The target is the glycine cleavage system H protein of Metamycoplasmataceae, a small carrier protein in glycine breakdown.

Target sequence: MKKFANYLIVEKENNDYIVSMSPELQDDIGSVWYLKLHEEKSDVSAGEVIIDLEASKTIASIKVPLSGKIIEWNKEAVETPKDLSSASRDKNWLVKMTNVDPKEFENLEDY

The binder is an antibody Fv with this starting sequence: VH: QVQLVQSGAEVKKPGSSVKVSCKASGGTFSGLNIHWVRQAPGQGLEWMGGIYLHLEAIDYNQRFKGRVTITADESTSTAYMELSSLRSEDTAVYYCARNAGRGEEIRTIAYWGQGTLVTVSS VL: DIVMTQTPLSLSVTPGQPASISCRSSQSLDDEYRKGQVHWYLQKPGQSPQLLIYFVSKRASGVPDRFSGSGSGTDFTLKISRVEAEDVGVYYCMQSLQLPFTFGQGTKLEIK

Predicted starting complex, target first:
């Protein structure tokens, strides 16, 4: 089940939640050439900026769609930012989260 | 069901400004990309700029640099395009247009308003 | 800016006959992850433009299957397999790969 929030896709994987680029966001910003991960953040509230992107059309700040704890960052994308423009989830994912309220996830709109 | 309704035709003098409104109905306004495209009489289409509400970003065609201002008012679901320092060659029909919305396969300019004729004459 | 050049600029077609419109870009529109950013619009007399084809070859809702699109790189084509009277108007291609978005100059289709 895919959910949509803040122009991001959210999917549940076991007990964790994967946040990824959406096709809508990718089309709007163009090809990504730089990103900054705010890796100092761990416990976050929905709406906090966690990643800054620079892309061919514009600059975007990624706001986390759910409150919880960030346990993994896509650090490979820092080395190859263009991969965030890929349709492949293996390349366009952003963060993995835990400690998410399941009702908060279920209340997100379906994608 | 999806509609963009634009303000009525205007006659303007050279050197003045015009502000065209574009009211969106159907769907969530904050999820829209609103674009402005003009067409001079008997001519083709020219993209002027766009506002990406979910990114809080505005892009302008550099050809109009300094003369076009695009804004939006979420409380009224209305986008605006203001063109300043009008010249006779700015006589055109001005269209607003939008994307299909989130989750849709159509991720380009999809739906167009009815157009607003702006005539610039002395 | 990416220039989109349409040929022909005018077509006069007998009803029931095919039509083909070419759109050529000044630079390749192929990108590793963002291919297919070419779209086609029809502006019927006295109307706003309407989307016909998006992402090169996908038909918009309600568009008859006699309309098809193809192409890659710098060369893109819109085909109408059998022209009907309601197909009269001006056809535009547009690229959305990079800003500014740019349209072709238009192809006027008329019925003989």
């Amino acid at each position: 089940m895919k959910k949509f929030a803040n122009y991001l896709i959210v999917e549940k994987e076991n007990n964790d939640y994967i946040v990824s680029m959406s096709p809508e966001l990718q089309d709007d910003i163009g090809s990504v050439w730089y990103l900054k991960l705010h890796e100092e953040k761990s416990d976050v509230s929905a709406g906090e900026v966690i990643i800054d992107l620079e892309a061919s059309k514009t600059i975007a700040s990624i706001k986390v769609p759910l409150s919880g704890k960030i346990i993994e960052w896509n650090k490979e994308a820092v080395e190859t930012p263009k991969d965030l423009s890929s349709a492949s989830r293996d390349k366009n994912w952003l963060v993995k989260m835990t400690n998410v309220d399941p009702k908060e996830f279920e209340n997100l709109e379906d994608y | 069901q999806v509609q963009l309704v634009q303000s009525g035709a205007e006659v303007k003098k050279p050197g003045s400004s015009v502000k065209v409104s574009c009211k969106a109905s159907g769907g969530t306004f904050s999820g829209l990309n609103i674009h402005w495209v003009r067409q001079a009489p008997g001519q083709g289409l020219e993209w002027m700029g766009g506002i990406y509400l979910h990114l809080e970003a505005i892009d302008y065609n550099q050809r109009f640099k300094g003369r076009v201002t695009i804004t939006a008012d979420e409380s009224t679901s209305t986008a605006y395009m203001e063109l300043s320092s009008l010249r006779s060659e700015d006589t055109a029909v001005y269209y607003c247009a939008r994307n299909a919305g989130r989750g849709e396969e159509i991720r380009t300019i999809a739906y167009w308003g009815q157009g607003t004729l702006v005539t610039v004459s002395s | 800016d990416i220039v989109m050049t349409q040929t022909p600029l005018s077509l006069s077609v007998t009803p029931g006959q095919p039509a083909s419109i070419s759109c050529r870009s000044s630079q390749s529109l192929d990108d590793e992850y963002r291919k297919g950013q070419v779209h086609w619009y029809l502006q019927k007399p006295g109307q706003s433009p309407q989307l016909l084809i998006y992402f090169v070859s996908k038909r918009a809702s309600g568009v008859p299957d006699r309309f098809s699109g193809s192409g890659s790189g710098t060369d893109f084509t819109l085909k109408i397999s059998r022209v009907e009277a309601e197909d009269v108007g001006v056809y535009y291609c547009m690229q959305s790969l990079q800003l500014p978005f740019t349209f072709g100059q238009g192809t006027k289709l008329e019925i003989k």

The target's site spans an acidic helix at Glu24 to Asp28, the aromatic residues Phe4 and Tyr7, the stretch from Ser56 to Ala60, and a polar patch at Lys82 to Ser86. Numbering runs sequentially along each chain, not by an antibody scheme. All structures here are computer models, and effects on binding are predicted from their interfaces, not measured. Each mutant is built on, and compared with, the best design so far, called the template.

## Heavy 102 and 104

Q: Heavy Arg102 rests on target Phe4 and forms a salt bridge with Glu109, while heavy Glu104 grazes target Glu24. What follows from changing Arg102 to Ser and Glu104 to Gln?

A: The pair is predicted to weaken binding, and the template stands. The mutant cannot be placed reliably on the target. Losing the salt bridge is a plausible cause, but the changes are not separated.

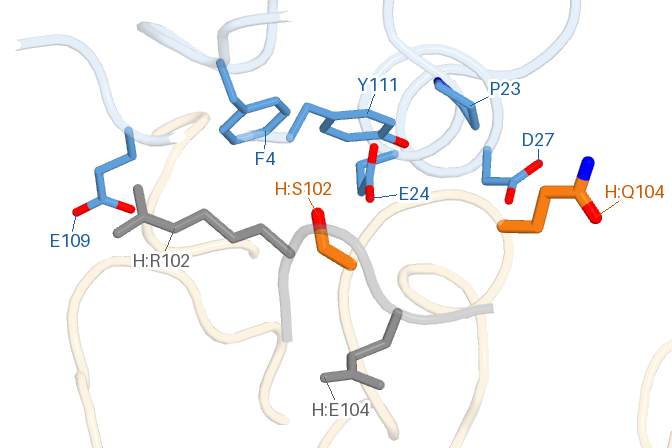
Heavy Arg102 to Ser and Glu104 to Gln, overlaid on the template's pose, with old side chains gray, new ones orange and target residues, including Phe4, Glu24 and Glu109, blue. These views use one predicted model apiece and draw its polar contacts as dashes; the text follows the consensus of the predictions, so the two can differ.

## Heavy 102

Q: Heavy Arg102 meets both a ring, target Phe4, and an acid, Glu109. What about Arg102 to Phe?

A: Predicted binding weakens greatly, so the change is dropped. No trustworthy pose emerges, but a ring presumably cannot replace arginine's reach and positive charge.

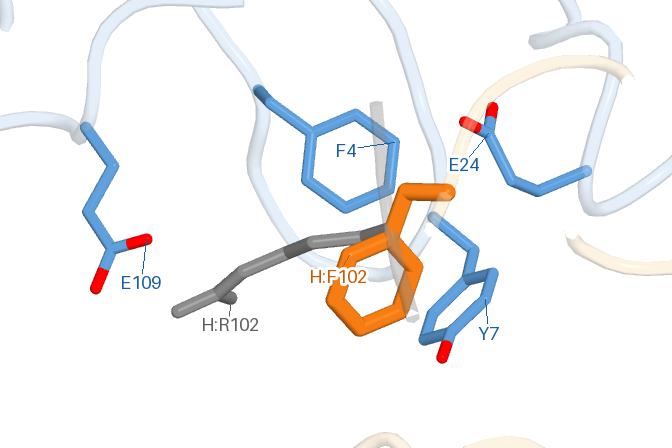
Heavy Arg102 to Phe, overlaid on the template's pose near target Phe4, Tyr7 and Glu109.

## Heavy 54 and light 33

Q: Heavy His54 touches target Tyr7 and hydrogen-bonds to Asp28. Light Tyr33 lies across target Lys82, Ser85 and Ser86, hydrogen-bonding to Asp83 and Lys91. How do His54 to Lys and Tyr33 to Ser fare?

A: They are predicted to weaken binding sharply, and neither is kept. The modelled pose is uncertain, and lost packing or hydrogen bonds at either position could be responsible.

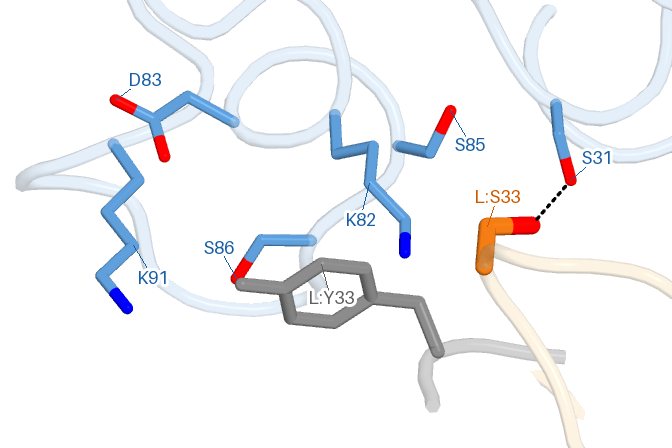
Light Tyr33 to Ser, with target Lys82, Asp83, Ser85, Ser86 and Lys91.

## Light 97 and 99

Q: Light Leu97 only brushes target Lys57, while light Leu99 presses against it. What comes of Leu97 to Phe with Leu99 to Ala?

A: The pair is predicted to strengthen binding greatly, and this mutant becomes the template. Both positions now hydrogen-bond to target Ser56 through backbone atoms, and light Ala99 still touches target Lys57. Heavy Tyr52 gains target Thr58, heavy Leu55 trades target Ile29 for Ala60, and heavy Gly103 loses its bond to target Glu24. The light loop probably seats better, though neither change can claim that alone.

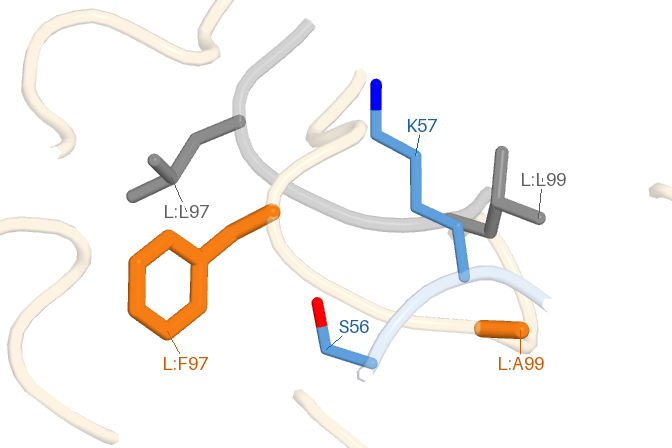
Light Leu97 to Phe and Leu99 to Ala, beside target Ser56 and Lys57.

## Light 33

Q: Light Tyr33 still covers the target's polar patch, bonding to Asp83 and Lys91. What does Tyr33 to Val do?

A: It is predicted to weaken binding severely, so tyrosine stays. Valine reaches only target Ser85. Like serine earlier, it seems too short to span the patch or supply the same hydrogen bonds.

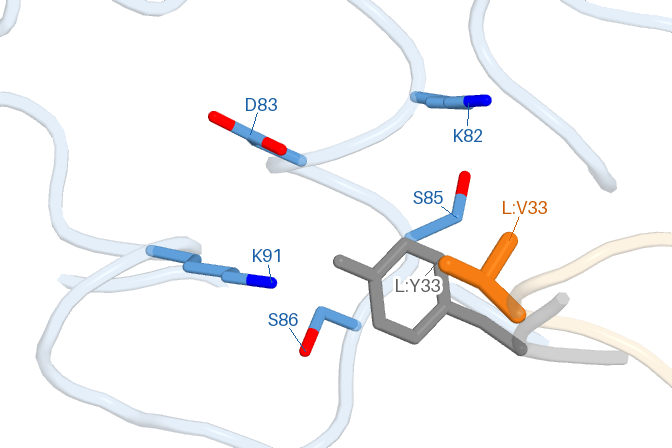
Light Tyr33 to Val, facing target Lys82, Asp83, Ser85, Ser86 and Lys91.

## Light 96

Q: Light Ser96 scarcely reaches target Lys57. What happens on changing Ser96 to Asp?

A: Predicted binding strengthens, and the change joins the template. The aspartate sits against target Lys57, making a salt bridge and a backbone hydrogen bond. Pairing opposite charges is the likely benefit.

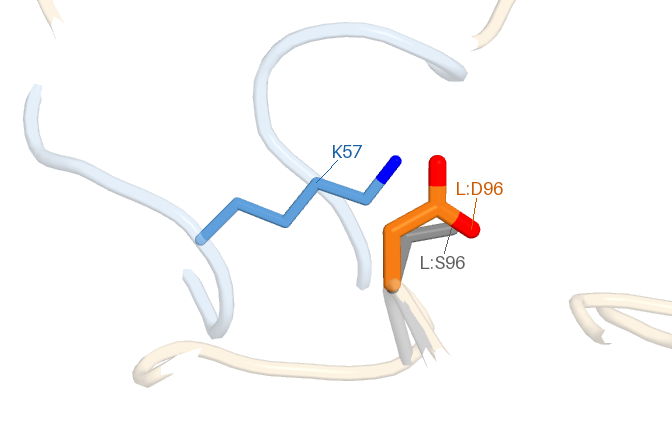
Light Ser96 to Asp, next to target Lys57.

## Heavy 107

Q: Heavy Arg107 forms salt bridges with target Glu24 and Asp27. What is the effect of Arg107 to Ser?

A: This is predicted to strengthen binding and is carried forward. Serine merely touches target Asp27, so the contacts do not explain the gain. Perhaps confining arginine and stripping its water costs more than its bridges repay.

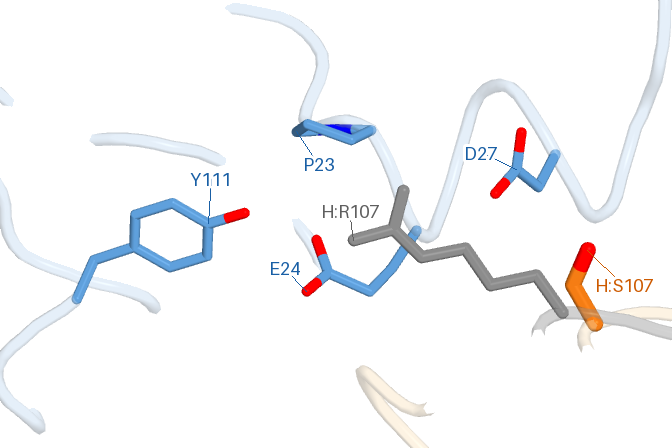
Heavy Arg107 to Ser, near target Pro23, Glu24 and Asp27.

## Heavy 52 and light 98

Q: Heavy Tyr52 lies against target Asp28 and Thr58, and light Gln98 against target Ser56. Where do Tyr52 to Ile and Gln98 to Arg lead?

A: Together they are predicted to strengthen binding, and both enter the template. Each keeps its partners. Heavy Asp59 now hydrogen-bonds to target Thr58 and heavy Leu55 meets target Leu25, while heavy Glu56 loses a salt bridge to target Lys63. The smaller isoleucine may let its loop settle closer, but its share is not isolated.

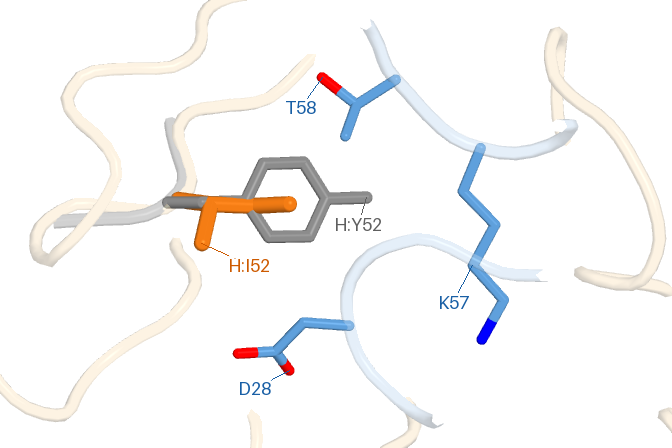
Heavy Tyr52 to Ile, with target Asp28, Lys57 and Thr58.

## Heavy 31 and light 99

Q: Heavy Gly31 skims target Tyr7. Light Ala99 touches target Lys57 and bonds backbone to backbone with Ser56. What about Gly31 to Asp with Ala99 to Leu?

A: Binding is predicted to strengthen, making this the template. Heavy Asp31 hydrogen-bonds to target Tyr7, and the restored leucine keeps alanine's contacts. Light Asp31 and Arg34 lose bonds to target Ser31, but that arginine also escapes the like charge of target Lys57. The new bond and the eased repulsion may both help.

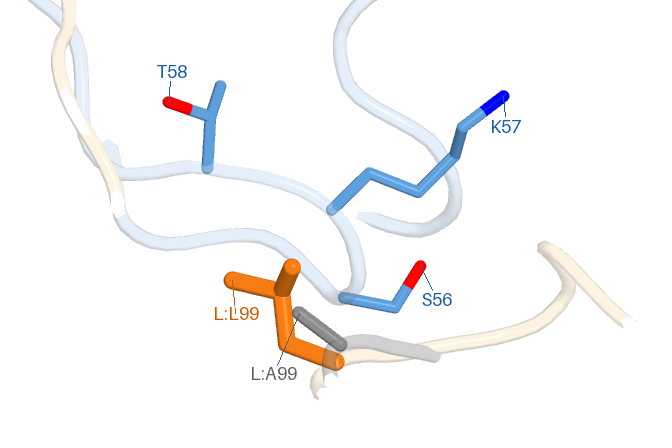
Light Ala99 to Leu, alongside target Ser56, Lys57 and Thr58.

## Light 96 and 99

Q: In this template light Asp96 hardly meets target Lys57, while light Leu99 engages target Ser56 and Lys57. How do Asp96 to Trp and Leu99 to Tyr compare?

A: Predicted binding is about the same, and the template stays. Tryptophan leans on target Lys57, and tyrosine spreads over target Ser56 to Thr58 with the backbone bond intact. Light Arg34 again nears target Lys57, so repulsion may offset the added contact.

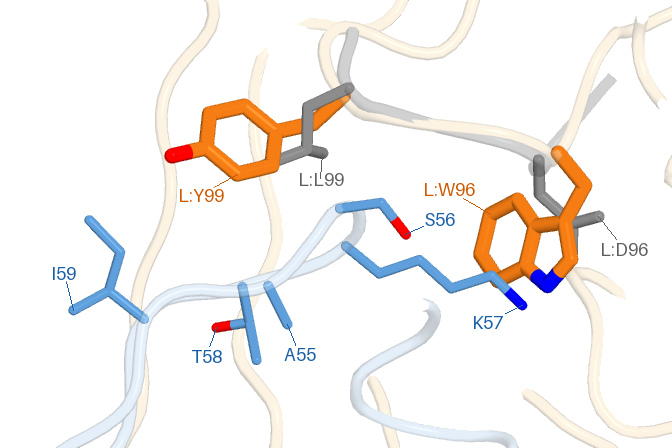
Light Asp96 to Trp and Leu99 to Tyr, along target Ala55 to Ile59.

## Heavy 31 and light 101

Q: Heavy Asp31 hydrogen-bonds to target Tyr7, and light Phe101 rests on target Lys57. What results from Asp31 to Leu and Phe101 to Glu?

A: The changes are predicted to weaken binding and are set aside. Leucine touches target Tyr7 without bonding to it, and glutamate finds no lasting partner despite the nearby lysine. Losing the hydrogen bond, the ring's packing, or both probably accounts for this.

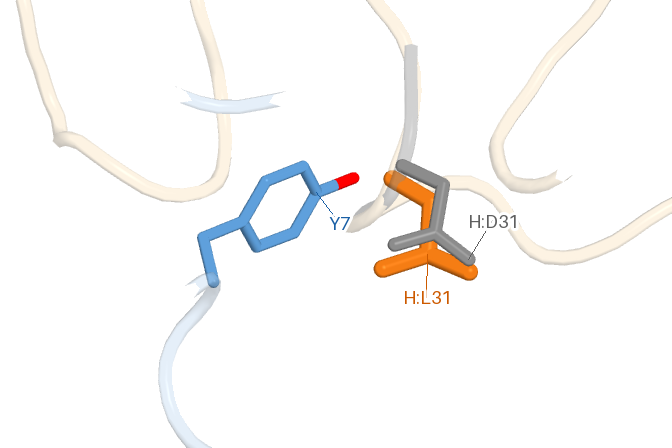
Heavy Asp31 to Leu, beside target Tyr7.

## Heavy 54

Q: Heavy His54 sits against target Tyr7 and hydrogen-bonds to Asp28. What does His54 to Phe bring?

A: Predicted binding weakens, so histidine remains. Phenylalanine contacts target Asn6 and Tyr7 but cannot hydrogen-bond to Asp28, and heavy Asp31 loses its bond to target Tyr7. The position appears to need a polar ring.

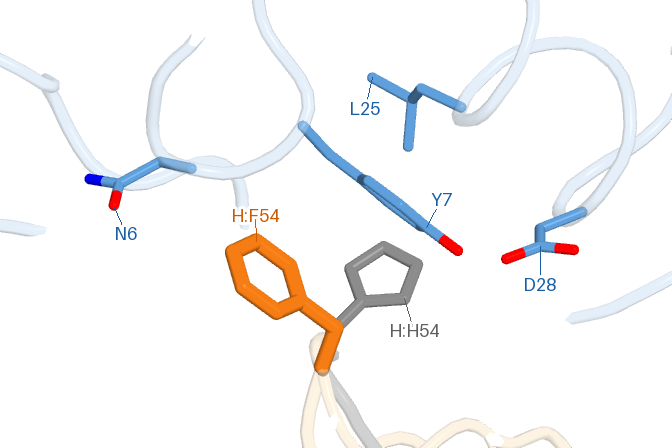
Heavy His54 to Phe, among target Asn6, Tyr7, Leu25 and Asp28.

## Heavy 54 and light 98

Q: Heavy His54 links target Tyr7 and Asp28, and light Arg98 touches target Ser56. What if His54 to Phe comes with Arg98 to Gln?

A: This too is predicted to weaken binding and is not kept. Glutamine still touches target Serine 56, and phenylalanine now reaches target Phe4 as well, but the same hydrogen bonds vanish. The previous mutant suggests that the heavy change is enough to explain the loss.

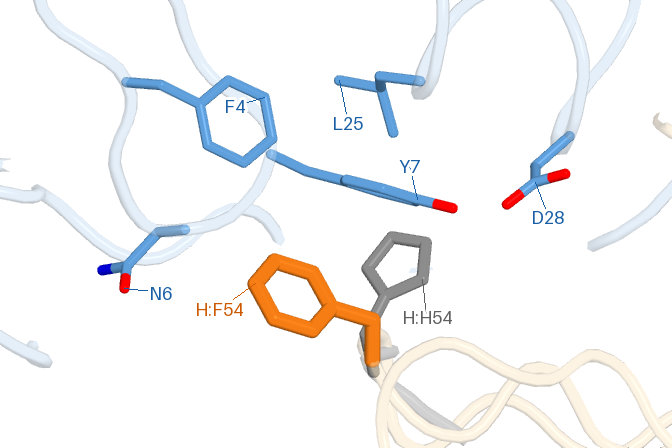
Heavy His54 to Phe, with target Phe4, Asn6, Tyr7 and Asp28.

## Heavy 52 and 102

Q: Heavy Ile52 contacts target Asp28 and Thr58. Heavy Arg102 lies on target Phe4 and Tyr7 and pairs with Glu109. How do Ile52 to Asn and Arg102 to Ile turn out?

A: Binding is predicted to weaken, leaving the template in place. Asparagine hydrogen-bonds to target Asp28, and the new isoleucine meets target Tyr7, Glu24 and Asp28. The missing salt bridge would fit every replacement tried at heavy 102, although the asparagine may contribute.

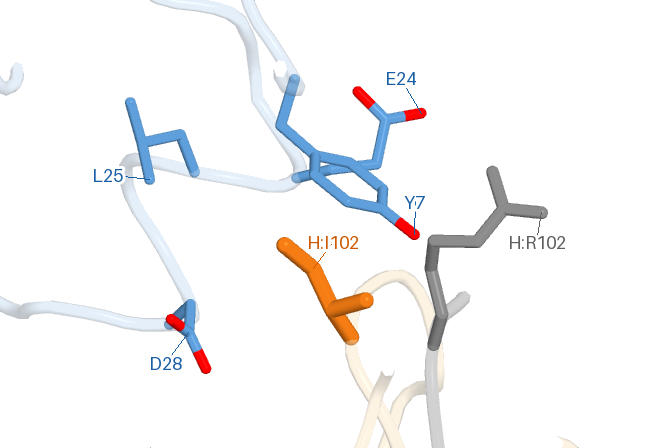
Heavy Arg102 to Ile, with the template overlaid on the mutant's pose near target Tyr7, Glu24 and Asp28.

## Aspartate at heavy 56

Q: Heavy Glu56 makes only glancing contact with target Lys63. What does shortening it, Glu56 to Asp, do?

A: Predicted binding is essentially unchanged, and glutamate stays. Aspartate holds no steady contact with the target, but there is probably little to lose.

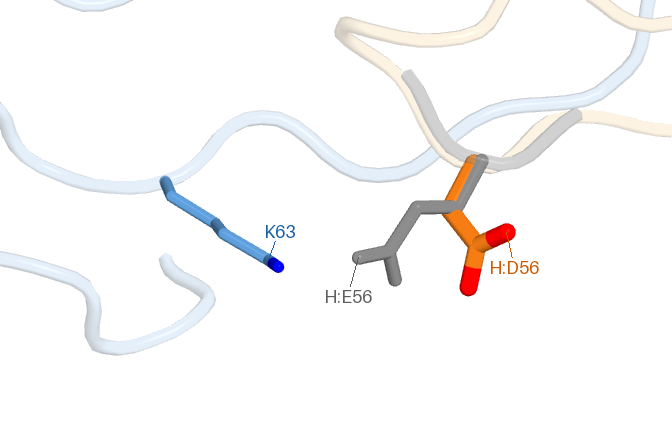
Heavy Glu56 to Asp, with target Lys63.

## Serine at heavy 56

Q: And what of heavy Glu56 to Ser, which removes the charge at the fringe of target Lys63?

A: Binding is again predicted to hold level, and the template is retained. Serine also lacks a lasting partner, suggesting that charge matters little here.

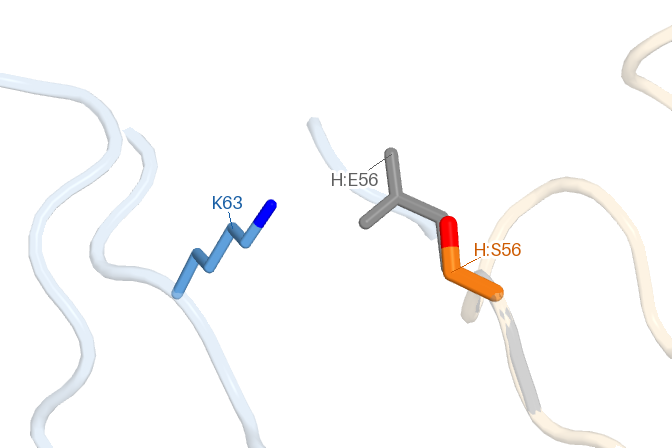
Heavy Glu56 to Ser, with target Lys63.

## What the target wants

The best design is the last template, predicted to bind far more strongly than the start, with a confidently modelled interface. It carries heavy Gly31 to Asp, Tyr52 to Ile and Arg107 to Ser, and light Ser96 to Asp, Leu97 to Phe and Gln98 to Arg.

Final sequence: VH: QVQLVQSGAEVKKPGSSVKVSCKASGGTFSDLNIHWVRQAPGQGLEWMGGIILHLEAIDYNQRFKGRVTITADESTSTAYMELSSLRSEDTAVYYCARNAGRGEEISTIAYWGQGTLVTVSS VL: DIVMTQTPLSLSVTPGQPASISCRSSQSLDDEYRKGQVHWYLQKPGQSPQLLIYFVSKRASGVPDRFSGSGSGTDFTLKISRVEAEDVGVYYCMQDFRLPFTFGQGTKLEIK

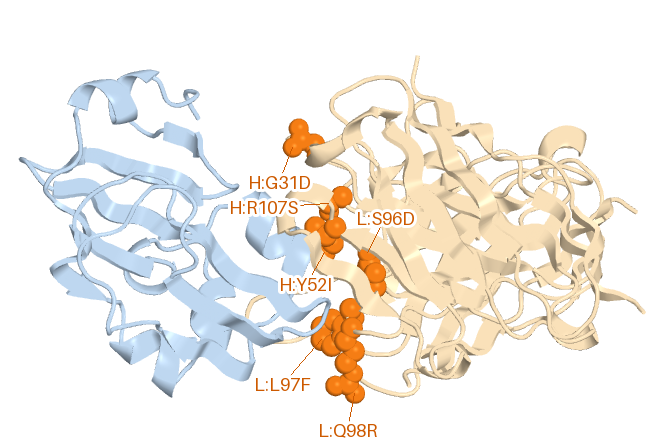
The final complex, with the target pale blue, the binder pale orange and side chains that differ from the start as orange spheres.

The predictions most clearly favor tyrosine at light 33 across the target's polar patch, arginine at heavy 102 reaching target Phe4 and Glu109, and histidine at heavy 54 bonding to target Asp28. They also prefer a small serine over arginine at heavy 107, and aspartate over serine at light 96, although that aspartate's salt bridge does not persist in later models.

On the less direct evidence of paired changes, they favor a hydrogen-bonding side chain at heavy 31, a compact hydrophobic one at heavy 52, a ring at light 101 against target Lys57, and backbone bonds from light 97 and 99 to target Ser56. Side-chain size seems flexible at light 99, as does charge at heavy 56.

The models argue against shrinking light Tyr33, removing the charge of heavy Arg102, or trading the hydrogen bonds around target Tyr7 and Asp28 for purely hydrophobic contact.